Q: A phenylalanine on a helix stands out in this site on ClpS, the ATP-dependent Clp protease adapter protein from Pseudomonadota. How does the starting nanobody meet it?

Target: MSTSSQNDLLLAPSAQKSDVAQPDLFEVVLHNDDYTTMDFVIEVICRFFYQTAEVAEKLMLKVHFEGSAVVGIFPRDIAETKARQVIAYAREKGHPLMCSIRPQ

Starting binder: QVQLQESGGGLVQAGGSLRLSCAASGQTFSIYYVGWFRQAPGKEREFVALINWKNGNPYYADSVQGRFTISRDNAETTVYLQMNSLKPEDTAVYYCAAKLPREELPLSPFDYWGQGTQVTVSS

Modelled complex:
């Protein structure tokens, strides 16, 4: 039972909110373009989002046919880092692949 | 070269079923994907379903998920589209198409196309 009356001798009871708010989750989204190859999209999904090749193929096809696909869901800091890593890797390899984040 | 021939189209009542076939011939060992697309009058061609030629894994457009099933025979020369719970909105010419190795091509349209088979779903 949670209570707001915890005294000075205990751990900081102000967190009675002892229920911890869930972290805000962000979707990492890959976007279709006319130049990035299918194999490169699969590689990115496997490398940065740790999906199997089978799942990566399905996500790549969703990007291709539907314009975009969510490839991972993470807390904001991690989602931001993943998106930056994907963009940097794509540019290093000569692909215009775009990656963004958005609140779930 | 790959040649594709569709069959199995026809007229069916809403709620009914049809099975389309796509017979592939020629240099079929080069195929990576086979898919079905459809085009209704006055509309752009849209993706329906595809199958990875080598491993048999399917992928579907959201509009047909759960109603349509793509498969292939054991000889890997014919691809089927089983269409169940058909709706008037499924009325279209259905095309079979093949995509060759993806690693040398950008994200691009399929390389070979059949002539199409008409599917008409009456209410």
């Amino acid at each position: 039972m949670s209570t707001s009356s915890q005294n000075d001798l205990l751990l900081a009871p102000s967190a009675q909110k002892s229920d911890v708010a869930q972290p805000d989750l962000f979707e990492v989204v890959l976007h279709n373009d006319d130049y990035t190859t299918m194999d490169f999209v699969i590689e990115v999904i496997c490398r940065f989002f740790y999906q199997t090749a089978e799942v990566a193929e399905k996500l790549m096809l969703k990007v291709h046919f539907e314009g975009s696909a969510v490839v991972g869901i993470f807390p904001r800091d991690i989602a931001e880092t993943k998106a930056r890593q994907v963009i940097a890797y794509a540019r290093e390899k000569g692909h215009p692949l775009m990656c963004s984040i958005r609140p779930q | 070269q790959v040649q594709l021939q569709e069959s199995g189209g026809g007229l069916v009542q809403a709620g009914g079923s049809l099975r389309l076939s796509c017979a592939a011939s020629g240099q079929t060992f080069s195929i990576y994907y086979v898919g079905w697309f459809r085009q209704a009058p006055g509309k752009e061609r849209e993706f329906v379903a595809l199958i990875n030629w080598k491993n048999g894994n399917p992928y579907y457009a959201d509009s047909v998920q759960g109603r349509f099933t793509i498969s292939r025979d054991n000889a890997e020369t014919t691809v089927y589209l089983q269409m169940n719970s058909l709706k008037p909105e499924d009325t279209a010419v259905y095309y079979c198409a093949a995509k060759l190795p993806r690693e040398e091509l950008p994200l691009s349209p399929f390389d070979y196309w059949g002539q199409g088979t008409q599917v008409t779903v009456s209410s």

A: Every structure and binding effect here is predicted by computation, and none is measured. Numbering is sequential along each chain, without an antibody scheme.

That phenylalanine, target F65, lies against binder F37 and F47 in the framework, L50 and Y59 in CDR2, and F110 in CDR3. Binder Y33 in CDR1 and N52 in CDR2 hydrogen-bond to target E57. CDR3, which includes positions 99 to 110, also reaches target Y35 through D39.

Q: Take binder L to Q at position 50, Y to R at 59, P to L at 106 and S to D at 108. The originals contact target Y35, L61, K62, F65 and E66, and graze H64. Does this favour or disfavour binding?

A: It strongly disfavours predicted binding. No reliable pose emerges, so contacts cannot explain why.

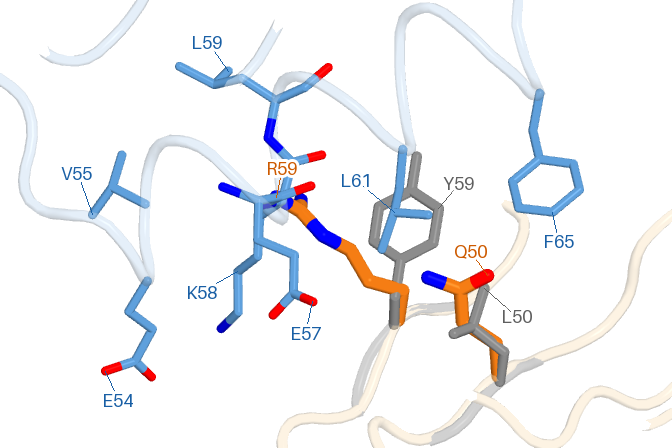
Y to R at position 59 and L to Q at 50 near target L61 and F65, with old side chains gray, new ones orange and target residues blue. These views use one predicted model apiece and draw its polar contacts as dashes; only those that persist from model to model count as bonds in the text.

Q: Does Y to W at position 33, with L to F at 50, Y to G at 59 and F to S at 110, give better affinity? The originals cover target E57, L61, K62, F65 and E66.

A: No, predicted affinity is far poorer than for the incumbent, meaning the best design so far. The pose is uncertain; enlarging some side chains while shrinking others may spoil the fit.

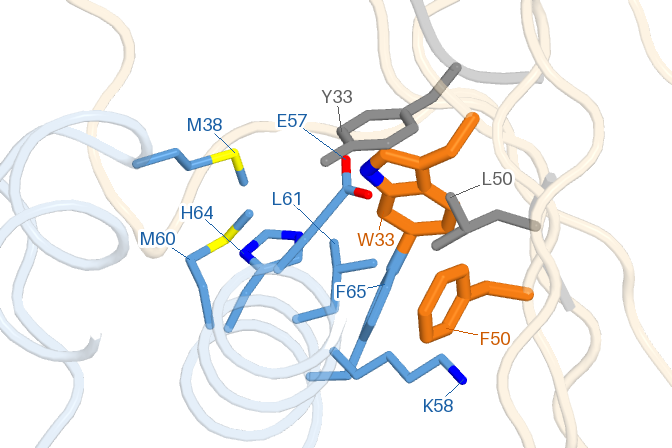
Y to W at position 33 and L to F at 50, near target E57, L61 and F65.

Q: In which direction do Y to H at position 59, L to P at 105, P to I at 106 and L to G at 107 push binding? Binder Y59 contacts target L61, K62, F65 and E66; the CDR3 residues touch target Y35 through M38 and H64.

A: Sharply upward in the predictions, making this the incumbent. Binder I106 nestles among target T36, M38, V41, M60, V63 and H64, with its backbone bonded to T36 and H64. The binder's G107 backbone bonds to target N32 and D33, P105 rests on target D34 and Y35, and H59 bonds to target E57. Binder R102 gains backbone bonds to target M38 and D39. The loop probably reseats to fill a hydrophobic pocket, though no mutation is isolated.

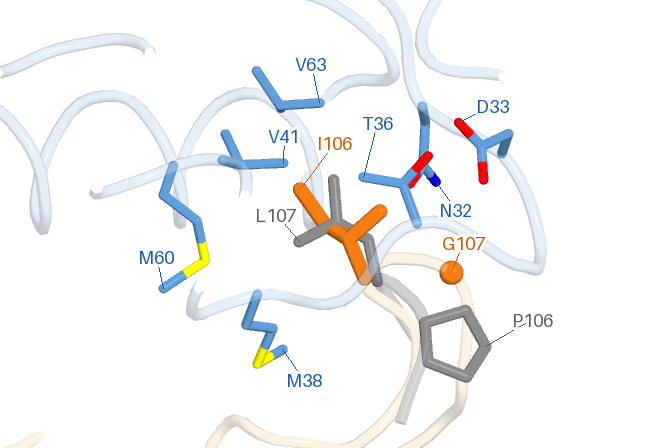
P to I at position 106 and L to G at 107, near target N32, D33, V41 and M60.

Q: Is Y to N at position 33, with L to I at 50 and E to Y at 103, affinity-enhancing or affinity-reducing? Binder Y33 and L50 cover target E57, M60, L61 and F65, while E103 sits near the like-charged target D39.

A: It is expected to be strongly reducing, with no dependable pose. Lost helix packing may outweigh any relief of repulsion.

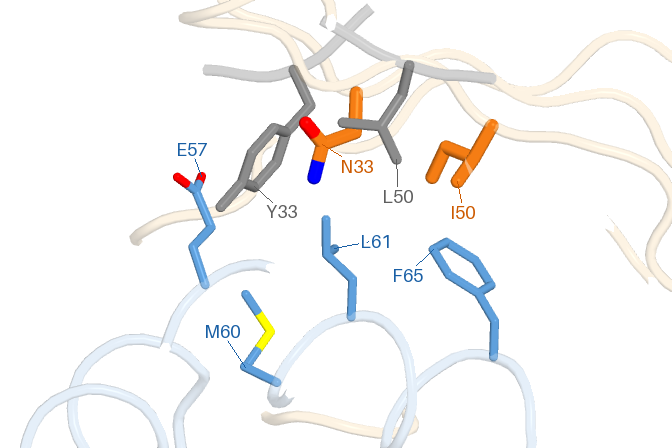
Y to N at position 33 and L to I at 50, near target E57, L61 and F65.

Q: How does Y to P at position 33, with G to N at 107, rank against the incumbent? The tyrosine contacts target E57, M60 and L61; the glycine bonds to target N32 and D33.

A: Far below in predicted binding, and without a settled pose. Proline removes the aromatic ring, and asparagine may resist a backbone shape that glycine allows.

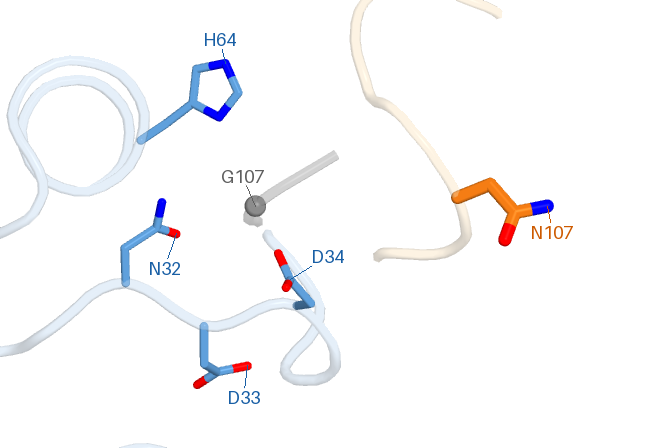
G to N at position 107, near target N32, D33 and D34.

Q: Would Y to N at position 32 in CDR1, L to S at 50 and K to E at 99 be preferred? Respectively, the originals graze target E57, cover L61 and F65, and touch M38.

A: No, the incumbent is predicted to bind far better. Binder E99 gains a hydrogen bond to target H64, but binder N32 has no steady contact and S50 only brushes target L61. Losing leucine's nonpolar bulk plausibly contributes.

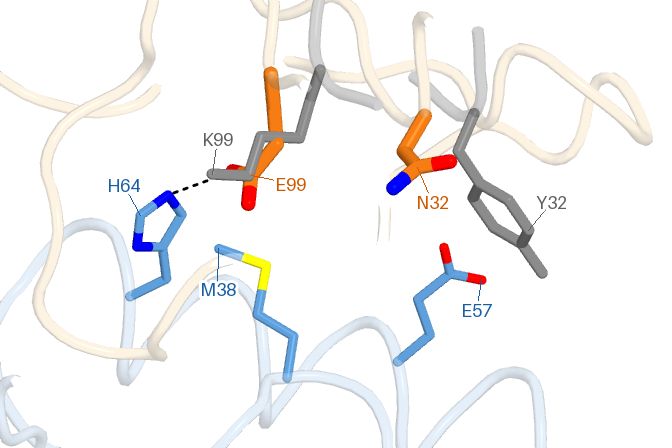
K to E at position 99 and Y to N at 32, near target M38, E57 and H64.

Q: Consider Y to I at position 32, H to G at 59, R to Y at 102 and S to D at 108. Binder R102 forms salt bridges with target D39 and E57, H59 contacts target E57, K58 and L61, and the others make glancing contact. Does this favour binding?

A: It heavily disfavours predicted binding. With no trustworthy pose, the cause stays open.

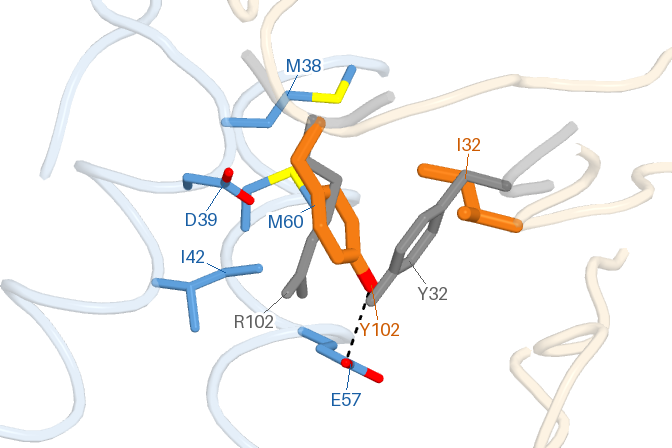
R to Y at position 102 and Y to I at 32, near target D39, I42 and E57.

Q: Do Y to H at position 32, H to L at 59 and R to L at 102 improve affinity? The originals all reach target E57, the arginine also M38, D39 and I42.

A: No, computed affinity is about equal, and the incumbent stays. Binder H32 grazes target E57 and L59 touches target L61. Binder L102 loses the salt bridges but keeps packing and backbone bonds with target M38 and D39, suggesting the charge is dispensable.

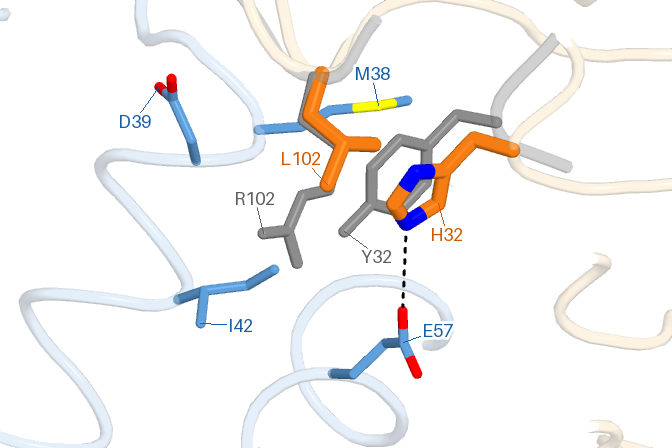
R to L at position 102 and Y to H at 32, near target M38, D39 and E57.

Q: Which way do Y to N at position 32, I to R at 106 and F to L at 110 push binding? Respectively, the originals graze target E57, fill the pocket and touch target F65.

A: Steeply downward, as modelled. Binder R106 bonds to target N32, D34 and T36 but leaves V41, M60 and V63, and binder L110 loses target F65. A charged side chain probably suits that nonpolar pocket poorly.

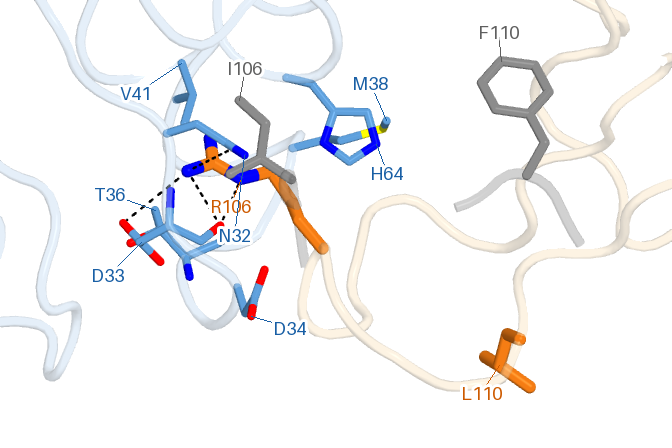
I to R at position 106 and F to L at 110, near target N32, T36 and V41.

Q: Is R to N at position 102, with E to L at 104, enhancing or reducing? Both originals bond to the backbone of target M38, and the arginine also holds D39, I42 and E57.

A: It is expected to reduce affinity greatly. Binder L104 keeps its backbone bond, but N102 has no lasting contact. Since leucine is tolerated at 102, lost packing and backbone pairing seem likelier causes than lost charge.

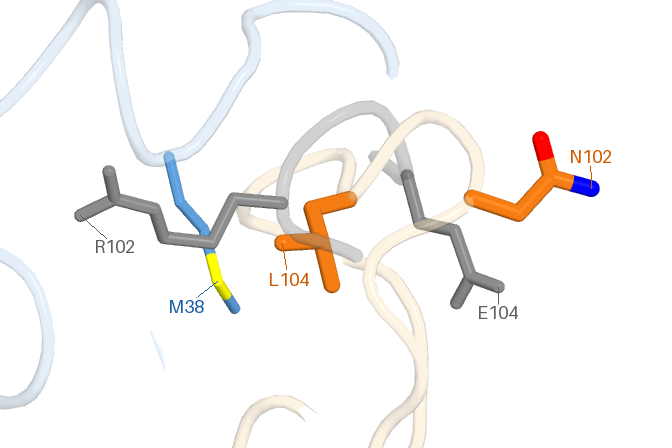
R to N at position 102 and E to L at 104, near target M38.

Q: Where does H to Y at position 59, with P to S at 101 and E to S at 104, rank? The histidine contacts target E57, K58 and L61, the proline has no steady partner, and the glutamate's backbone bonds to target M38.

A: Above the incumbent in predicted binding, so all three carry forward. Binder Y59 and S104 keep those contacts, and S101 brushes target M38. Such similar contacts explain little, though shedding negative charge near an acidic surface might help.

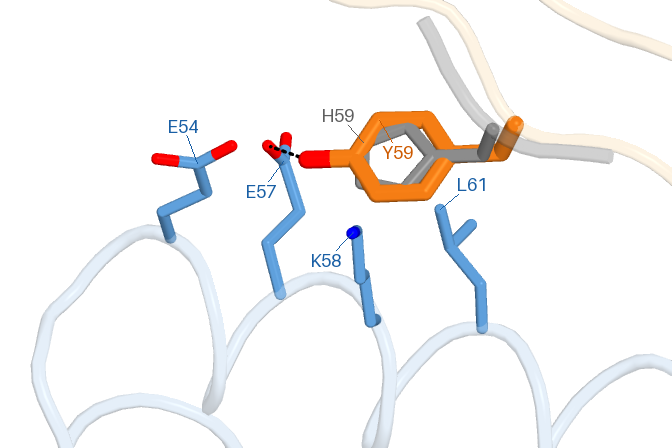
H to Y at position 59, near target E57, K58 and L61.

Q: Would Y to K at position 33, with S to I at 104, be preferred? The tyrosine contacts target E57 and L61; the serine's backbone pairs with target M38.

A: No, the incumbent is modelled to bind far better. The variant has no reliable pose. A possible charge pair with target E57 may be a poor substitute for the ring.

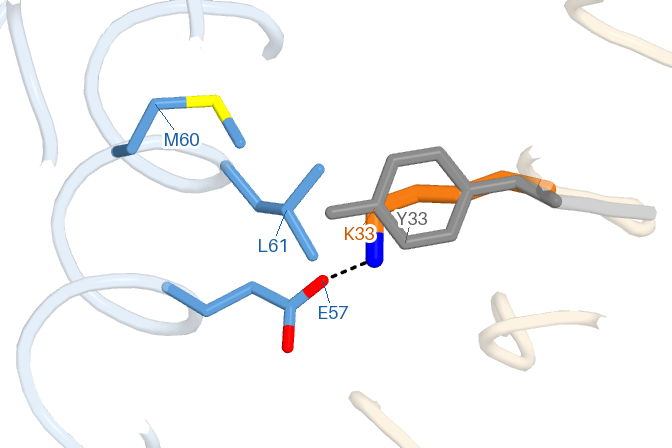
Y to K at position 33, near target E57, M60 and L61.

Q: Do Y to I at position 33 and N to P at 52 favour binding? Both originals hydrogen-bond to target E57.

A: They strongly disfavour predicted binding. Binder I33 only skims target L61, and P52 target E57. Binder Y32 gains a bond to that glutamate while Y59 loses one. The hold on this helix probably loosens.

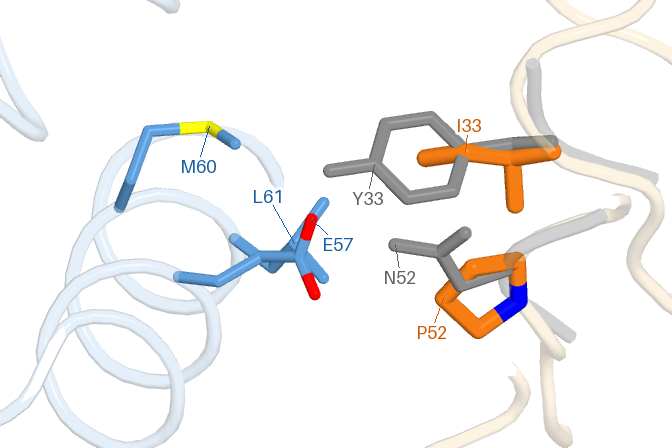
Y to I at position 33 and N to P at 52, near target E57 and L61.

Q: Do N to Y at position 52 and F to V at 110 give better affinity? The asparagine bonds to target E57; the phenylalanine rests on target F65.

A: No, predicted affinity is about equal, so neither is kept. Binder V110 loses contact, while Y33 shifts to target F65. Binder Y52 covers target E57 and L61, and Y32 bonds to target E57, so the tyrosines seem to compensate.

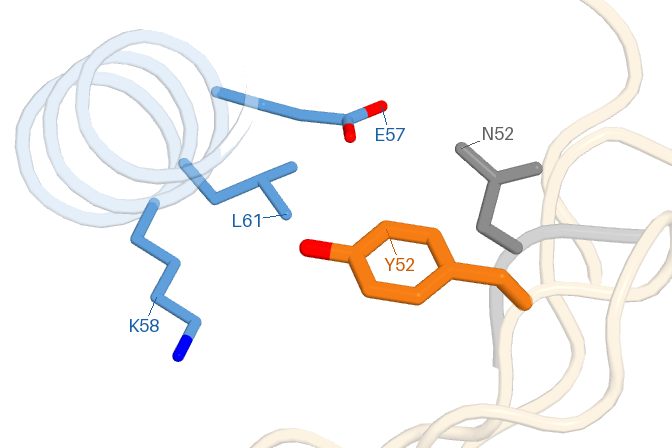
N to Y at position 52, near target E57, K58 and L61.

Q: In which direction do L to W at position 50 and P to Y at 105 push binding? The leucine touches target L61 and F65, the proline target D34 and Y35.

A: Far downward, by prediction. Those contacts persist, with binder W50 adding target H64 and Y105 adding target T37. The contacts do not explain the loss, though crowding is possible.

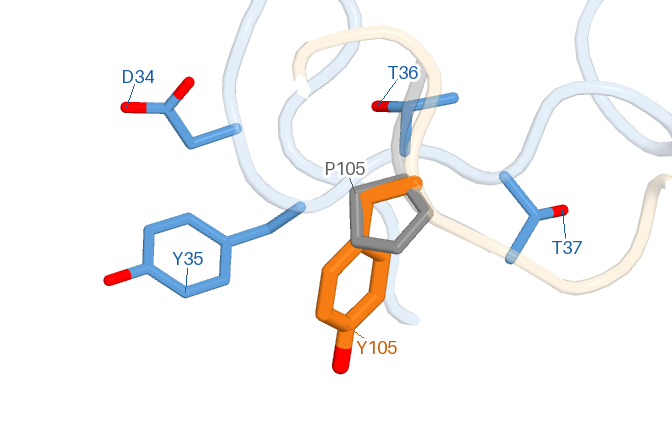
P to Y at position 105, near target D34, Y35 and T37.

Q: Is Y to F at position 33, with S to G at 104, enhancing or reducing? The tyrosine bonds to target E57 and touches L61; the serine's backbone bonds to target M38.

A: It is expected to reduce affinity. Binder F33 lies against target E57, M60 and L61 without the hydrogen bond, and G104 keeps its backbone bond. The missing hydroxyl or a floppier loop could be responsible.

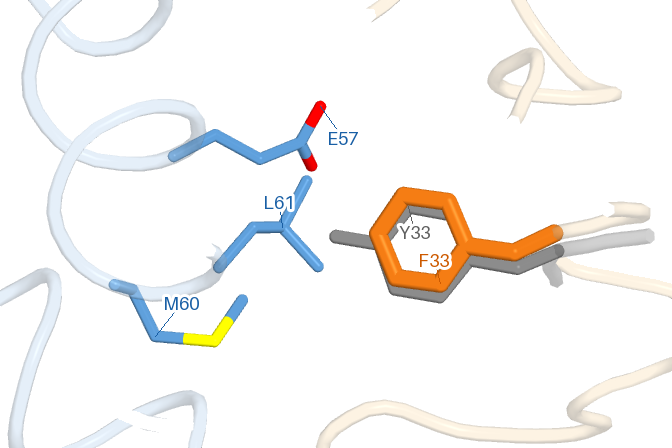
Y to F at position 33, near target E57, M60 and L61.

Q: How does N to A at position 52, with K to N at 99, rank? The original asparagine bonds to target E57, and the lysine leans on target M38.

A: Above the incumbent in computed binding, so it takes over. Binder A52 only grazes target E57, while N99 keeps target M38, now joined by binder Y33 and P109. Binder N57 gains a bond to target E54, though other contacts lapse, including binder I106 with target M38. Smaller side chains may let the surfaces settle differently.

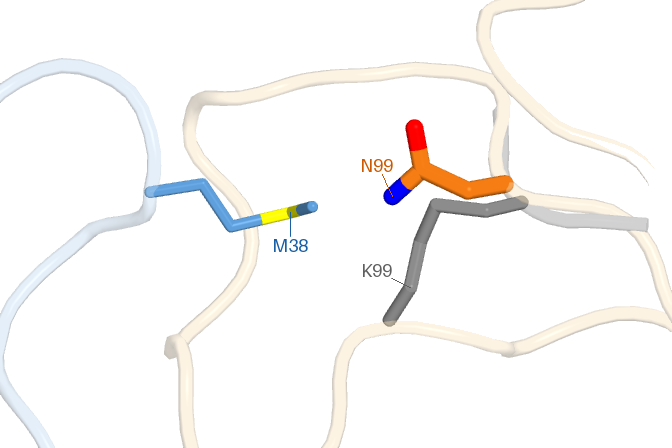
K to N at position 99, near target M38.

Q: Would L to M at position 50 and N to L at 99 be preferred? The original leucine contacts target L61 and F65, the asparagine target M38.

A: No, the incumbent is predicted to bind far better. Both replacements keep those partners, but binder I106 and G107 lose backbone bonds to target H64 and D33 respectively, suggesting a displaced CDR3.

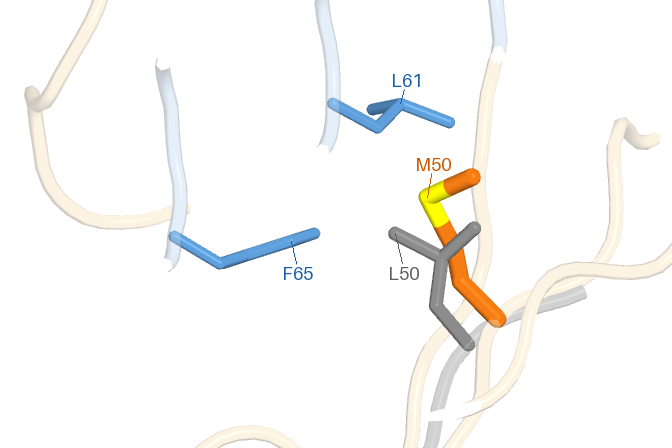
L to M at position 50, near target L61 and F65.

Q: Do S to L at position 104 and P to Y at 105 favour binding? The serine's backbone pairs with target M38, and the proline touches target Y35.

A: They greatly disfavour modelled binding. The backbone bond survives and binder Y105 adds target D34 and T37, but binder Y33, N99 and P109 all lose target M38. Extra bulk may shift the loop.

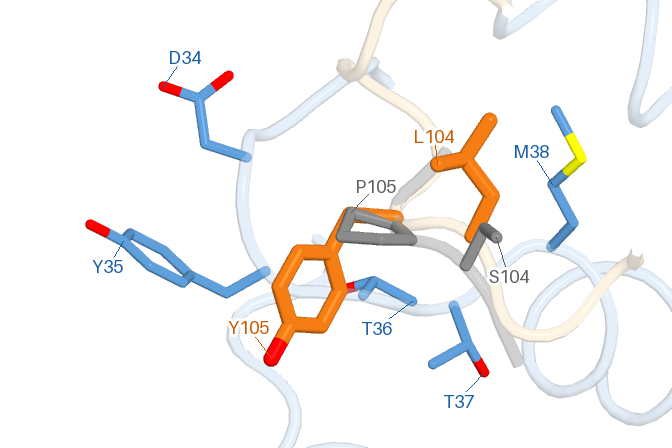
P to Y at position 105 and S to L at 104, near target Y35, T37 and M38.

Q: Which design is best overall?

A: The one combining N to A at position 52, K to N at 99, P to S at 101, E to S at 104, L to P at 105, P to I at 106 and L to G at 107. It is predicted to bind far better than the start, with a confidently modelled interface.

Final binder: QVQLQESGGGLVQAGGSLRLSCAASGQTFSIYYVGWFRQAPGKEREFVALIAWKNGNPYYADSVQGRFTISRDNAETTVYLQMNSLKPEDTAVYYCAANLSRESPIGSPFDYWGQGTQVTVSS

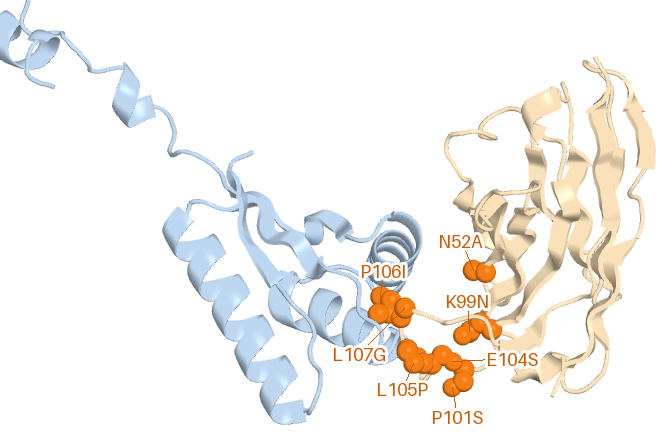
The final complex, with the target pale blue, the binder pale orange and side chains that differ from the start as orange spheres.

Q: What does this target want from a binder?

A: The mutations come in groups, so these preferences are inferred. The predictions favour hydrophobic binder I106 against target V41, M60 and V63, flanked by P105 and G107, with CDR3 backbone bonds to target D33, T36, M38 and D39. Binder position 102 accepts arginine or leucine, while serine suits 104 and asparagine suits 99.

Along the helix, they favour binder Y33, offering a ring and a hydroxyl to target E57, and L50 against target L61 and F65. Binder F37, F47, Y59 and F110 surround that phenylalanine, with Y59 finally bonding to target E66, although positions 59 and 110 tolerate some change, as does 52.

They argue against replacing binder Y33 or L50, putting arginine at 106, or adding bulk at 104 and 105, even when it brings extra contacts.